Biochemist: The binder covers a mostly helical surface of a MarR family transcriptional regulator from Alphaproteobacteria, where arginines and polar side chains surround a small hydrophobic patch.

The target sequence is MSSLSEQTQLSDPNESDESQPAEGFILDHQVQHLLRRAHQRASSIFLTVLADAQLTPTQFFAMARLHETGKLSQNRLGRMAAMDPATIQGVIRRLQERGFIVRLPDPNDRRRMVLSLSPLGQETVSSMLTDARRIGGEILAPLDPEERETFMSLLKKLV

The starting design, an 85-residue minibinder, is NKFFKHVRRLKERLEAAKTIDGLEDINEYAKLIMDVVKFEIENAEESGENEEELEELKEIKEEIKEFFEMLKKKAEEIKKERRNQ

Computed backbone of the complex, before any changes:
């Protein structure tokens, strides 16, 4: 079995706890590796859908949030997309440059500004939503329906 | 190969670009494509099953490298025009 570290069933529990860094290291590496591979697989599948608009997943998710909810402040959009302020600011700037979103006065407080999809942005997101649903199915295709539900629940605990 | 369409569209956007912000957007998308292409190359090398696909992926990788050089040159041209105005 093990060389010097293996002992009979009477092994000292404290030694066993202290000697586990190699097992922890191996397990942590395997989880990180599997997550990296799953993410890269999802990215490859996602790219099959985004060719015409040349959007990154981050840009698409920001636009999808605006499509779902309508007008949002920059800070609220960043929170809903789990982006820090500098990251969401860059995403917004680039989407504005491409004409996909606009900044408007808040109808309820004209001193505040909100973001909204432009007509081009609305059309772009709407044409992609059917493909976006298919992407989720393709990413999860190796799992049966019960496994998909369990996987998503467990994954949400890690984010 | 699906990546050829992405690269063609990148080149079209680069030719039309007039602002640094536009170039930054193009750069971010090109980086995404490159990361996925590199991952697909790794997968094809591990499997060893389709050398034709692997060679196409390597050609695409080289095209994207050349695209980044074109992007850098375009950025310098835009910056130079601003200083001369």
């Amino acid at each position: 079995m093990s060389s010097l570290s293996e002992q009979t069933q009477l092994s000292d529990p404290n030694e066993s706890d202290e000697s586990q860094p190699a097992e922890g290291f191996i397990l942590d590496h395997q989880v990180q590796h599997l997550l990296r591979r799953a993410h890269q697989r999802a990215s490859s599948i996602f790219l099959t859908v985004l060719a015409d608009a040349q959007l990154t997943p981050t840009q698409f998710f920001a636009m999808a949030r605006l499509h779902e909810t309508g007008k949002l402040s920059q800070n609220r959009l960043g929170r809903m997309a789990a982006m820090d302020p500098a990251t969401i600011q860059g995403v917004i700037r680039r989407l504005q440059e491409r004409g996909f979103i606009v900044r408007l006065p808040d109808p309820n407080d004209r001193r505040r500004m909100v973001l909204s999809l432009s007509p081009l942005g609305q059309e772009t997101v709407s044409s992609m939503l059917t493909d976006a649903r298919r992407i989720g199915g393709e990413i999860l295709a190796p799992l049966d329906p019960e496994e998909r539900e369990t996987f998503m629940s467990l994954l949400k605990k890690l984010v | 190969n699906k990546f050829f369409k992405h690269v063609r569209r990148l080149k079209e956007r680069l030719e039309a670009a007039k602002t640094i912000d536009g170039l930054e957007d193009i750069n971010e998308y090109a980086k995404l494509i490159m990361d996925v292409v590199k991952f697909e190359i790794e997968n094809a090398e591990e499997s060893g099953e389709n050398e034709e696909e692997l060679e196409e992926l390597k050609e695409i990788k080289e095209e994207i490298k050349e695209f980044f050089e074109m992007l850098k040159k375009k950025a310098e041209e835009i910056k130079k025009e601003r200083r001369n105005q």

Structural biologist: Its first two helices and the loop between them face that surface. Every structure and outcome here is a computer prediction of binding, not a measurement.

Biochemist: The first step is E40I, in binder helix 2. The glutamate hydrogen-bonds to target S44. What happens?

Structural biologist: It scores below the starting design, our parent sequence, and cannot be placed reliably on the target. Isoleucine's side chain cannot hydrogen-bond, so the serine probably loses a partner.

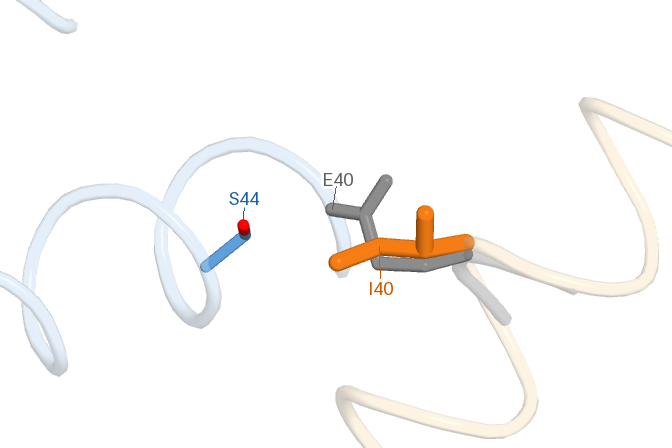
E40I near target S44, overlaid on the parent's pose, with the old side chain gray, the new one orange and target residues blue. The close-ups each come from a single predicted structure, whose polar contacts are dashed; a bond that most other predictions lack is treated as absent in the text.

Biochemist: What about L10K, in helix 1? The leucine has no consistent contact with the target.

Structural biologist: Predicted binding is weaker, and the pose is uncertain. Lost contacts don't explain it, though leucine may help the binder's own helices pack.

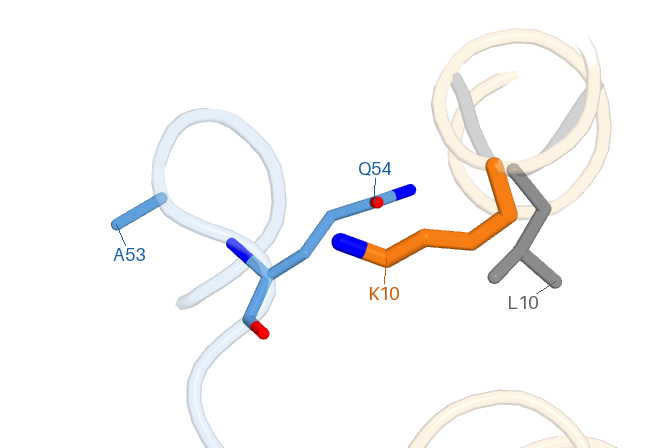
L10K overlaid on the parent's pose, near target A53 and Q54.

Biochemist: Next is R9H+L10A+Y29Q. Binder R9 forms a salt bridge with target D52, L10 has no regular partner, and Y29, in helix 2, rests against target L47.

Structural biologist: This scores below the parent, with no dependable placement. Losing either the positive charge or the aromatic ring could matter, as could shrinking the leucine, but their effects can't be separated.

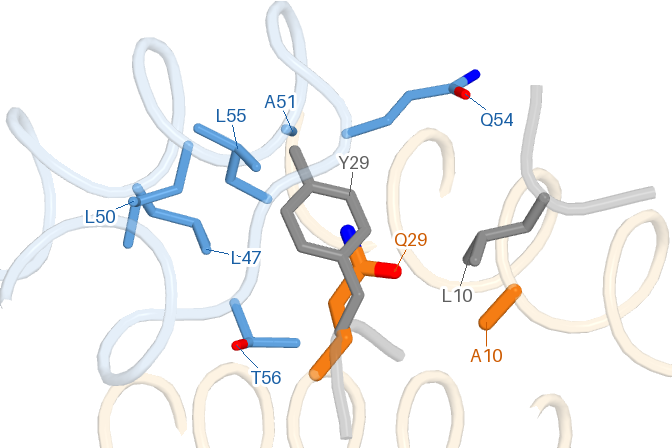
Y29Q and L10A, with target residues including L47, Q54 and L55.

Biochemist: And E40D, which shortens the side chain bonded to target S44?

Structural biologist: It scores about level, so the parent stays. Aspartate only grazes S44, and binder Y29 loses contact with target L47. That hydrogen bond is evidently dispensable, so isoleucine's trouble may lie more in being nonpolar or branched.

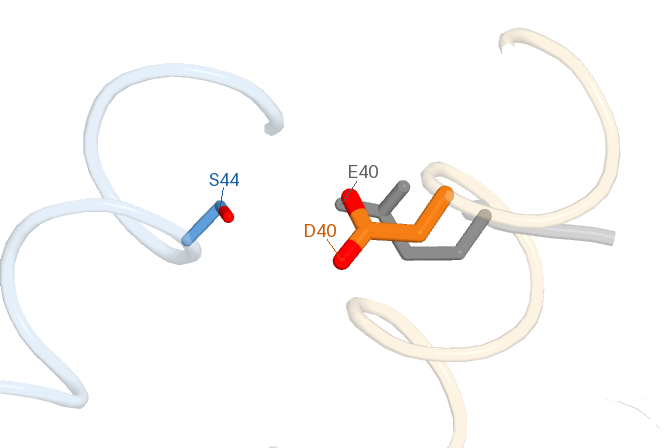
E40D beside target S44.

Biochemist: How does E24Q+E42L fare? Both are in helix 2, with E24 brushing target R94 and E42 brushing target R36.

Structural biologist: Predicted binding weakens, and no clear pose emerges. Both replacements remove a negative charge near arginines, which may cost attraction even without close contact.

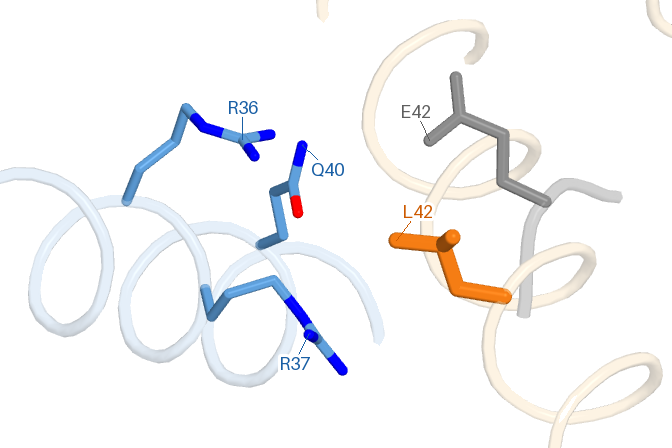
E42L near target R36, R37 and Q40.

Biochemist: Take K5R, in helix 1, where the lysine just reaches target D52.

Structural biologist: Predicted binding is essentially unchanged, and the parent is retained. Arginine keeps the charge but finds no lasting partner, suggesting a peripheral position.

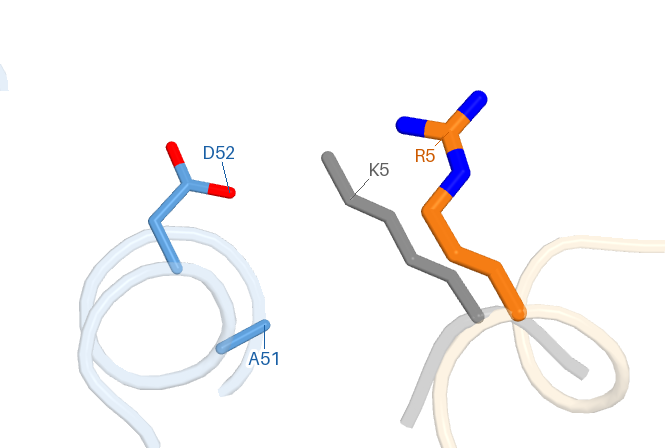
K5R near target A51 and D52.

Biochemist: Now D35F+F39Y, in helix 2. D35 has no stable contact, while F39 lies against target R37, Q40 and R41.

Structural biologist: The pair scores above the parent and becomes the new parent sequence. F35 packs against target H39, Q40 and S43, while Y39 keeps the old ring's partners. The added surface at 35 is a plausible reason, although this step isolates neither replacement.

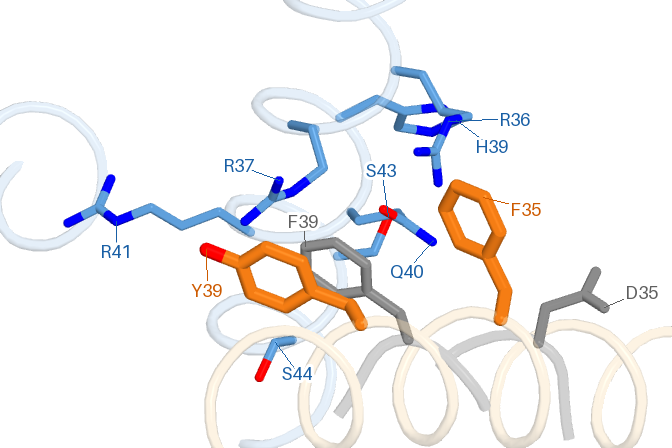
D35F and F39Y along the target helix bearing R37, H39, Q40, R41 and S43.

Biochemist: What does L10V do? In this parent the leucine lightly touches target Q54.

Structural biologist: It scores below the parent. Valine still skims Q54, but binder R9 loses a hydrogen bond to the target's D52 backbone, T19 loses one to target E97, and Y29 leaves target L55. Leucine's shape may hold the surrounding binder residues in position.

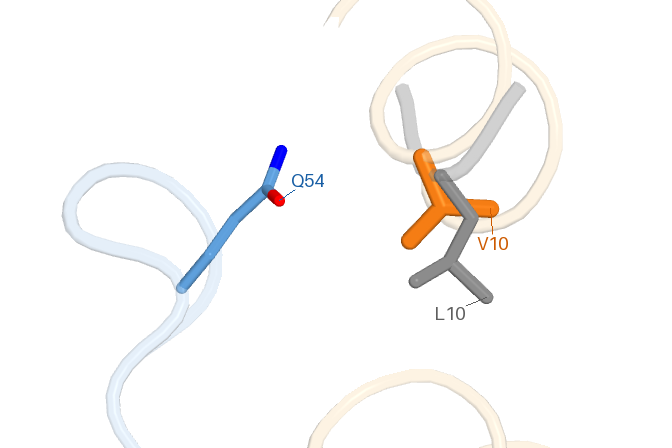
L10V beside target Q54.

Biochemist: Then H6Q, in helix 1, where the histidine sits against target A51.

Structural biologist: Predicted binding is stronger, and Q6 is carried forward. It keeps the A51 contact and hydrogen-bonds with target Q54, through both backbone and side chain. Elsewhere, binder E24 pairs with target R94, and binder I33 meets target L47. A flexible amide probably fits this target loop better than a ring.

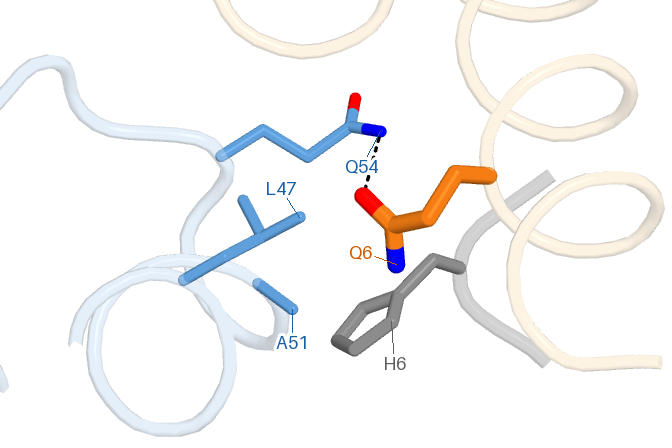
H6Q with target L47, A51 and Q54.

Biochemist: Consider L23N+Y39F+E46D, all in helix 2. L23 makes no sustained target contact, Y39 now lies on target Q40, R41 and S44, and E46 forms a salt bridge with target R37.

Structural biologist: It scores far below the parent, without a trustworthy pose. Asparagine might disturb the fold, the tyrosine hydroxyl might matter, or aspartate might fall short of R37. Any of these could contribute.

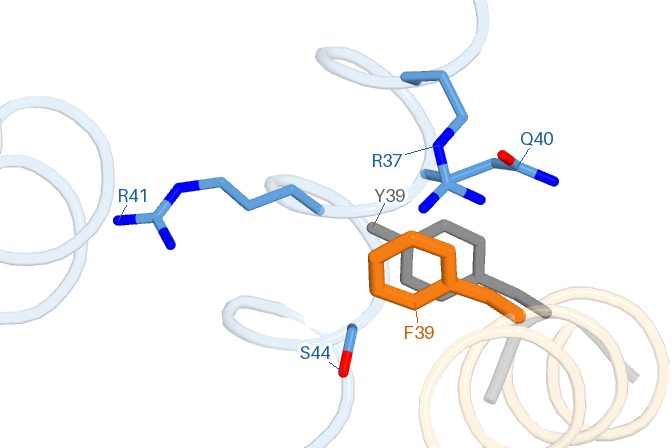
Y39F near target R37, Q40, R41 and S44.

Biochemist: What of E28D, in helix 2? The glutamate makes glancing contact with target T56.

Structural biologist: The score hardly moves, and E28 stays. Aspartate gains a salt bridge to target R94, but exposed charge pairs often add little, because water already stabilizes both partners.

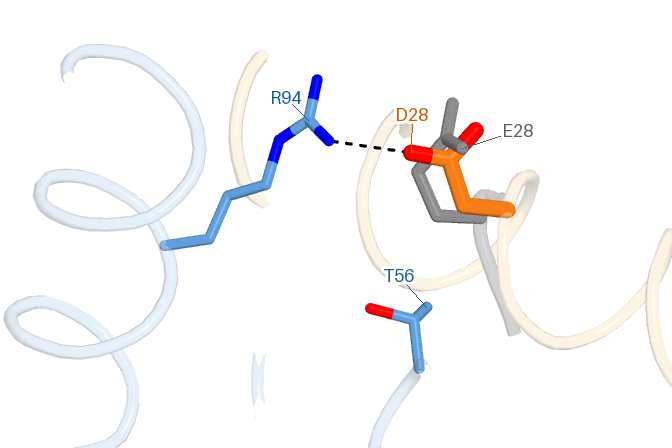
E28D with target T56 and R94.

Biochemist: The next step is R9K+D21Y+E40H. R9 hydrogen-bonds to the target backbone at A51 and D52 and leans on Q54. D21, in helix 2, packs and forms a salt bridge with target R93, but lies near the like-charged E97. E40 bonds to target S44.

Structural biologist: Predicted binding is much stronger, making this the parent sequence. The pose shifts, with K9 keeping the D52 and Q54 contacts, Y21 lying against R93, and H40 bonding to S44. Binder Q6 gains a hydrogen bond to the target's A51 backbone and F35 a backbone-mediated one with target Q40, while Y39 leaves S44. Relief of repulsion from E97 may help, but the credit belongs to the set.

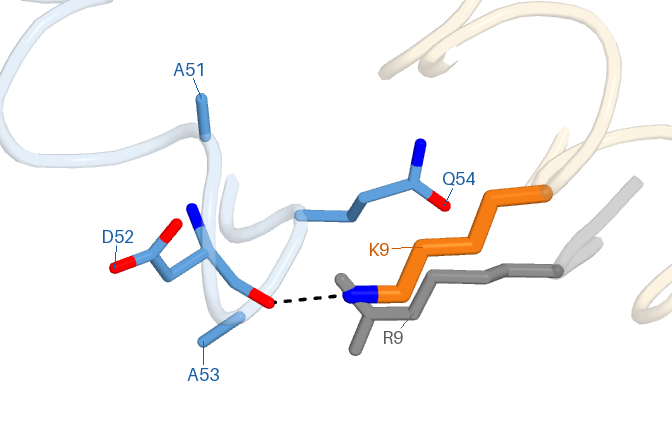
R9K beside target A51, D52, A53 and Q54.

Biochemist: And Y39S+E42L? Y39 rests on target Q40 and R41, and E42 now forms salt bridges with target R36 and R37.

Structural biologist: The result is far below the parent. Serine touches only Q40, leucine has no steady partner, and the binder moves, losing its I33 contact with target L47 and its F35 hydrogen bond. Lost ring packing and lost charge pairing are both plausible causes.

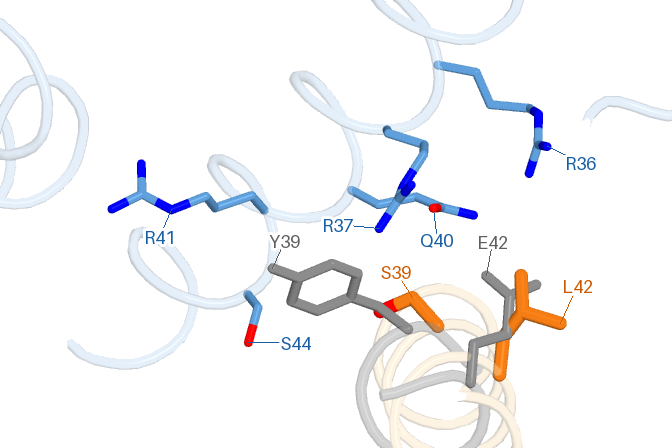
Y39S and E42L with target R36, R37, Q40, R41 and S44.

Biochemist: What happens with L32A, in helix 2? The leucine packs against target L47.

Structural biologist: Predicted binding is much weaker. Alanine loses that contact, the pose changes, and binder I33 also leaves L47, although Y39 regains target S44. A methyl group is probably too small to cover the hydrophobic patch.

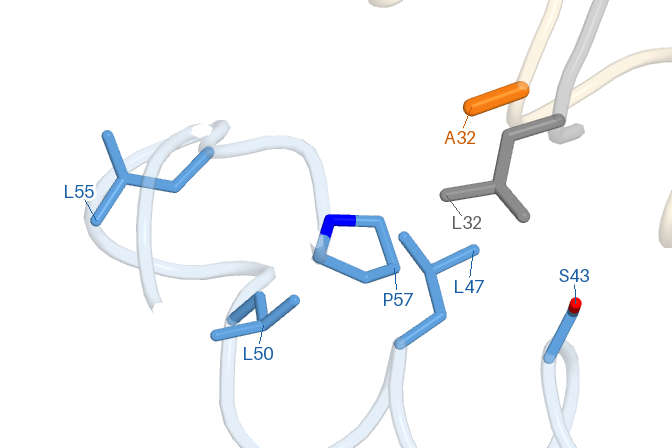
L32A facing target S43, L47, L50, L55 and P57.

Biochemist: Now F35S. The ring lies across target H39, Q40 and S43, and the residue has that backbone hydrogen bond with Q40.

Structural biologist: It scores far below the parent. Serine scarcely reaches Q40 and the binder repositions, again bringing Y39 onto target S44. This replacement isolates position 35, and suggests that the ring's broad surface is important.

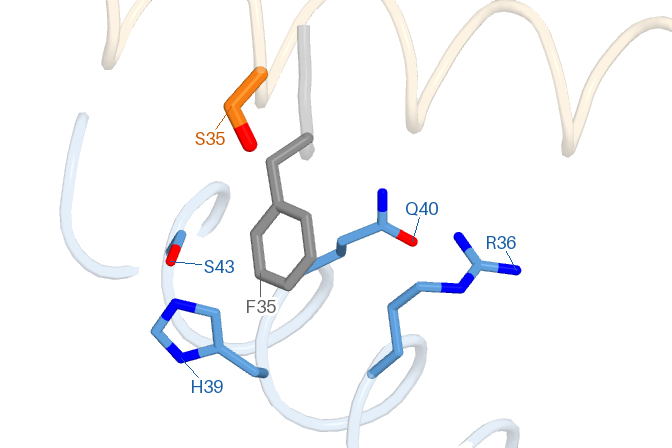
F35S near target R36, H39, Q40 and S43.

Biochemist: How about E28V, at the glutamate that grazes target T56?

Structural biologist: It is roughly a tie, so the parent stands. Valine packs against target R94, binder Y21 reaches target E97, and binder L32 reaches target T56 and P57, while Q6 loses its bond to A51. Position 28 appears to tolerate quite different chemistries.

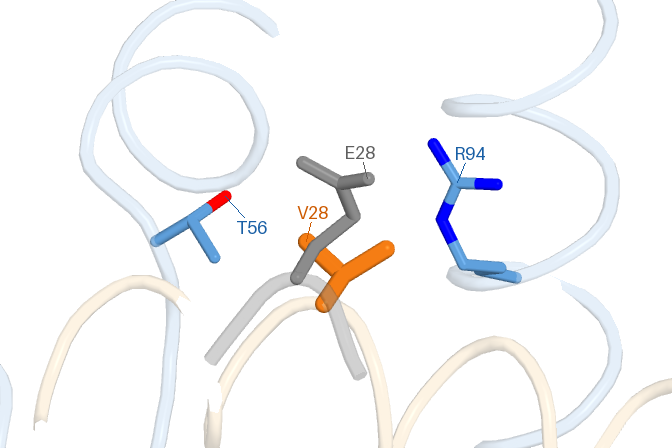
E28V with target T56 and R94.

Biochemist: Then R13E, in helix 1. The arginine hydrogen-bonds to target Q54 but sits near another positive charge, target R98.

Structural biologist: Predicted binding is far weaker. Glutamate makes no consistent contact, and binder Q6 loses its A51 contacts and its backbone bond with Q54. Binder D25 gains a salt bridge to target R94 and E28 engages target T56, without compensating. Arginine's reach and hydrogen-bond donation probably outweigh the repulsion.

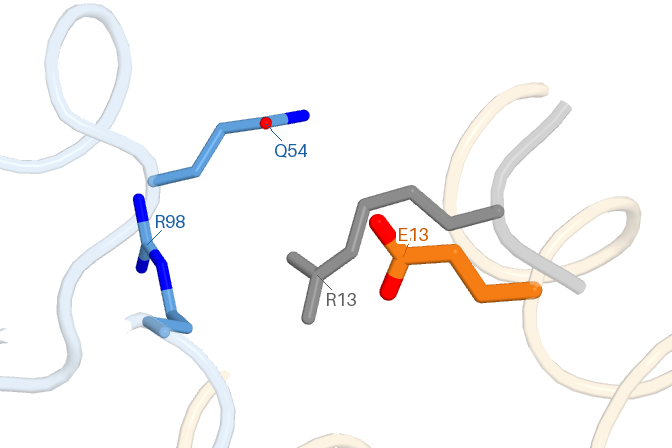
R13E near target Q54 and R98.

Biochemist: And Y21Q+F35N? Y21 lies on target R93, and F35 covers target H39, Q40 and S43.

Structural biologist: This scores far below the parent. Q21 packs against R93 and E97, but N35 has no lasting contact. Binder E24 pairs with target R93 and Y39 meets target S44, while I33 leaves target L47. Given the serine result, losing F35 could suffice to explain this, leaving the effect of Y21Q unknown.

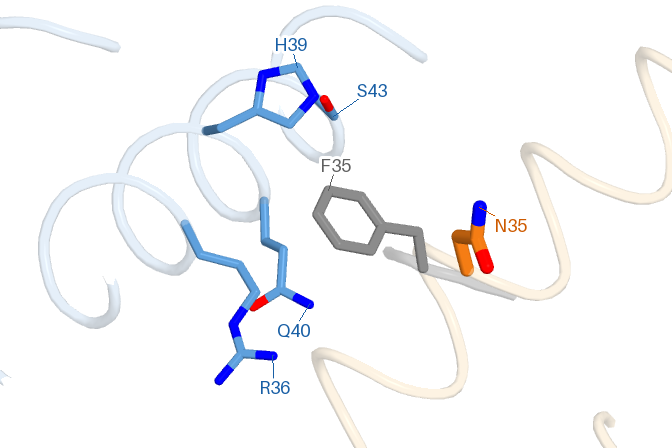
F35N near target R36, H39, Q40 and S43.

Biochemist: Which design comes out best overall?

Structural biologist: The one carrying H6Q+R9K+D21Y+D35F+F39Y+E40H. It scores far above the start, and its interface is confidently predicted.

Its sequence is NKFFKQVRKLKERLEAAKTIYGLEDINEYAKLIMFVVKYHIENAEESGENEEELEELKEIKEEIKEFFEMLKKKAEEIKKERRNQ

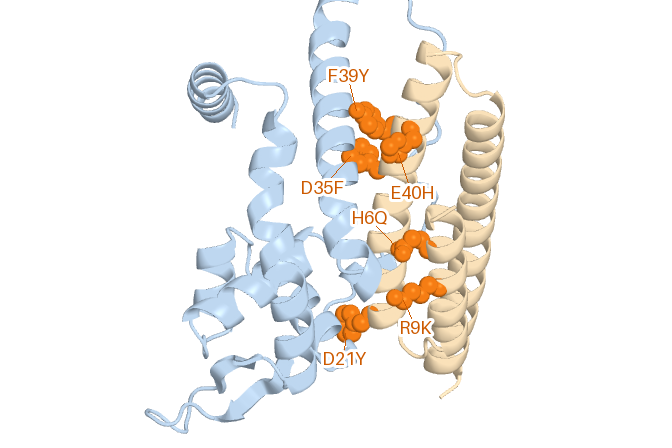
The final complex, with the target pale blue, the binder pale orange and side chains that differ from the start as orange spheres.

Biochemist: So what does this target want from a binder?

Structural biologist: The predictions favor substantial nonpolar side chains along helix 2. Binder L32 covers target L47 alongside Y29, I33 and V36, and F35 spans target H39, Q40 and S43. At the target's Q54 loop, they favor glutamine at binder position 6 and arginine at 13, supported by leucine at 10. Each of 6, 10, 13, 32 and 35 has evidence from a single replacement.

The case is less direct for binder K9, Y21, Y39 and H40, which arrive in combinations, and for the glutamates at 42 and 46 that face target R36 and R37. Binder positions 5 and 28 tolerate the replacements tried. The predictions argue against small side chains at 32 or 35, reversing the charge at 13, lysine or valine at 10, and isoleucine at 40, where polar residues fare better.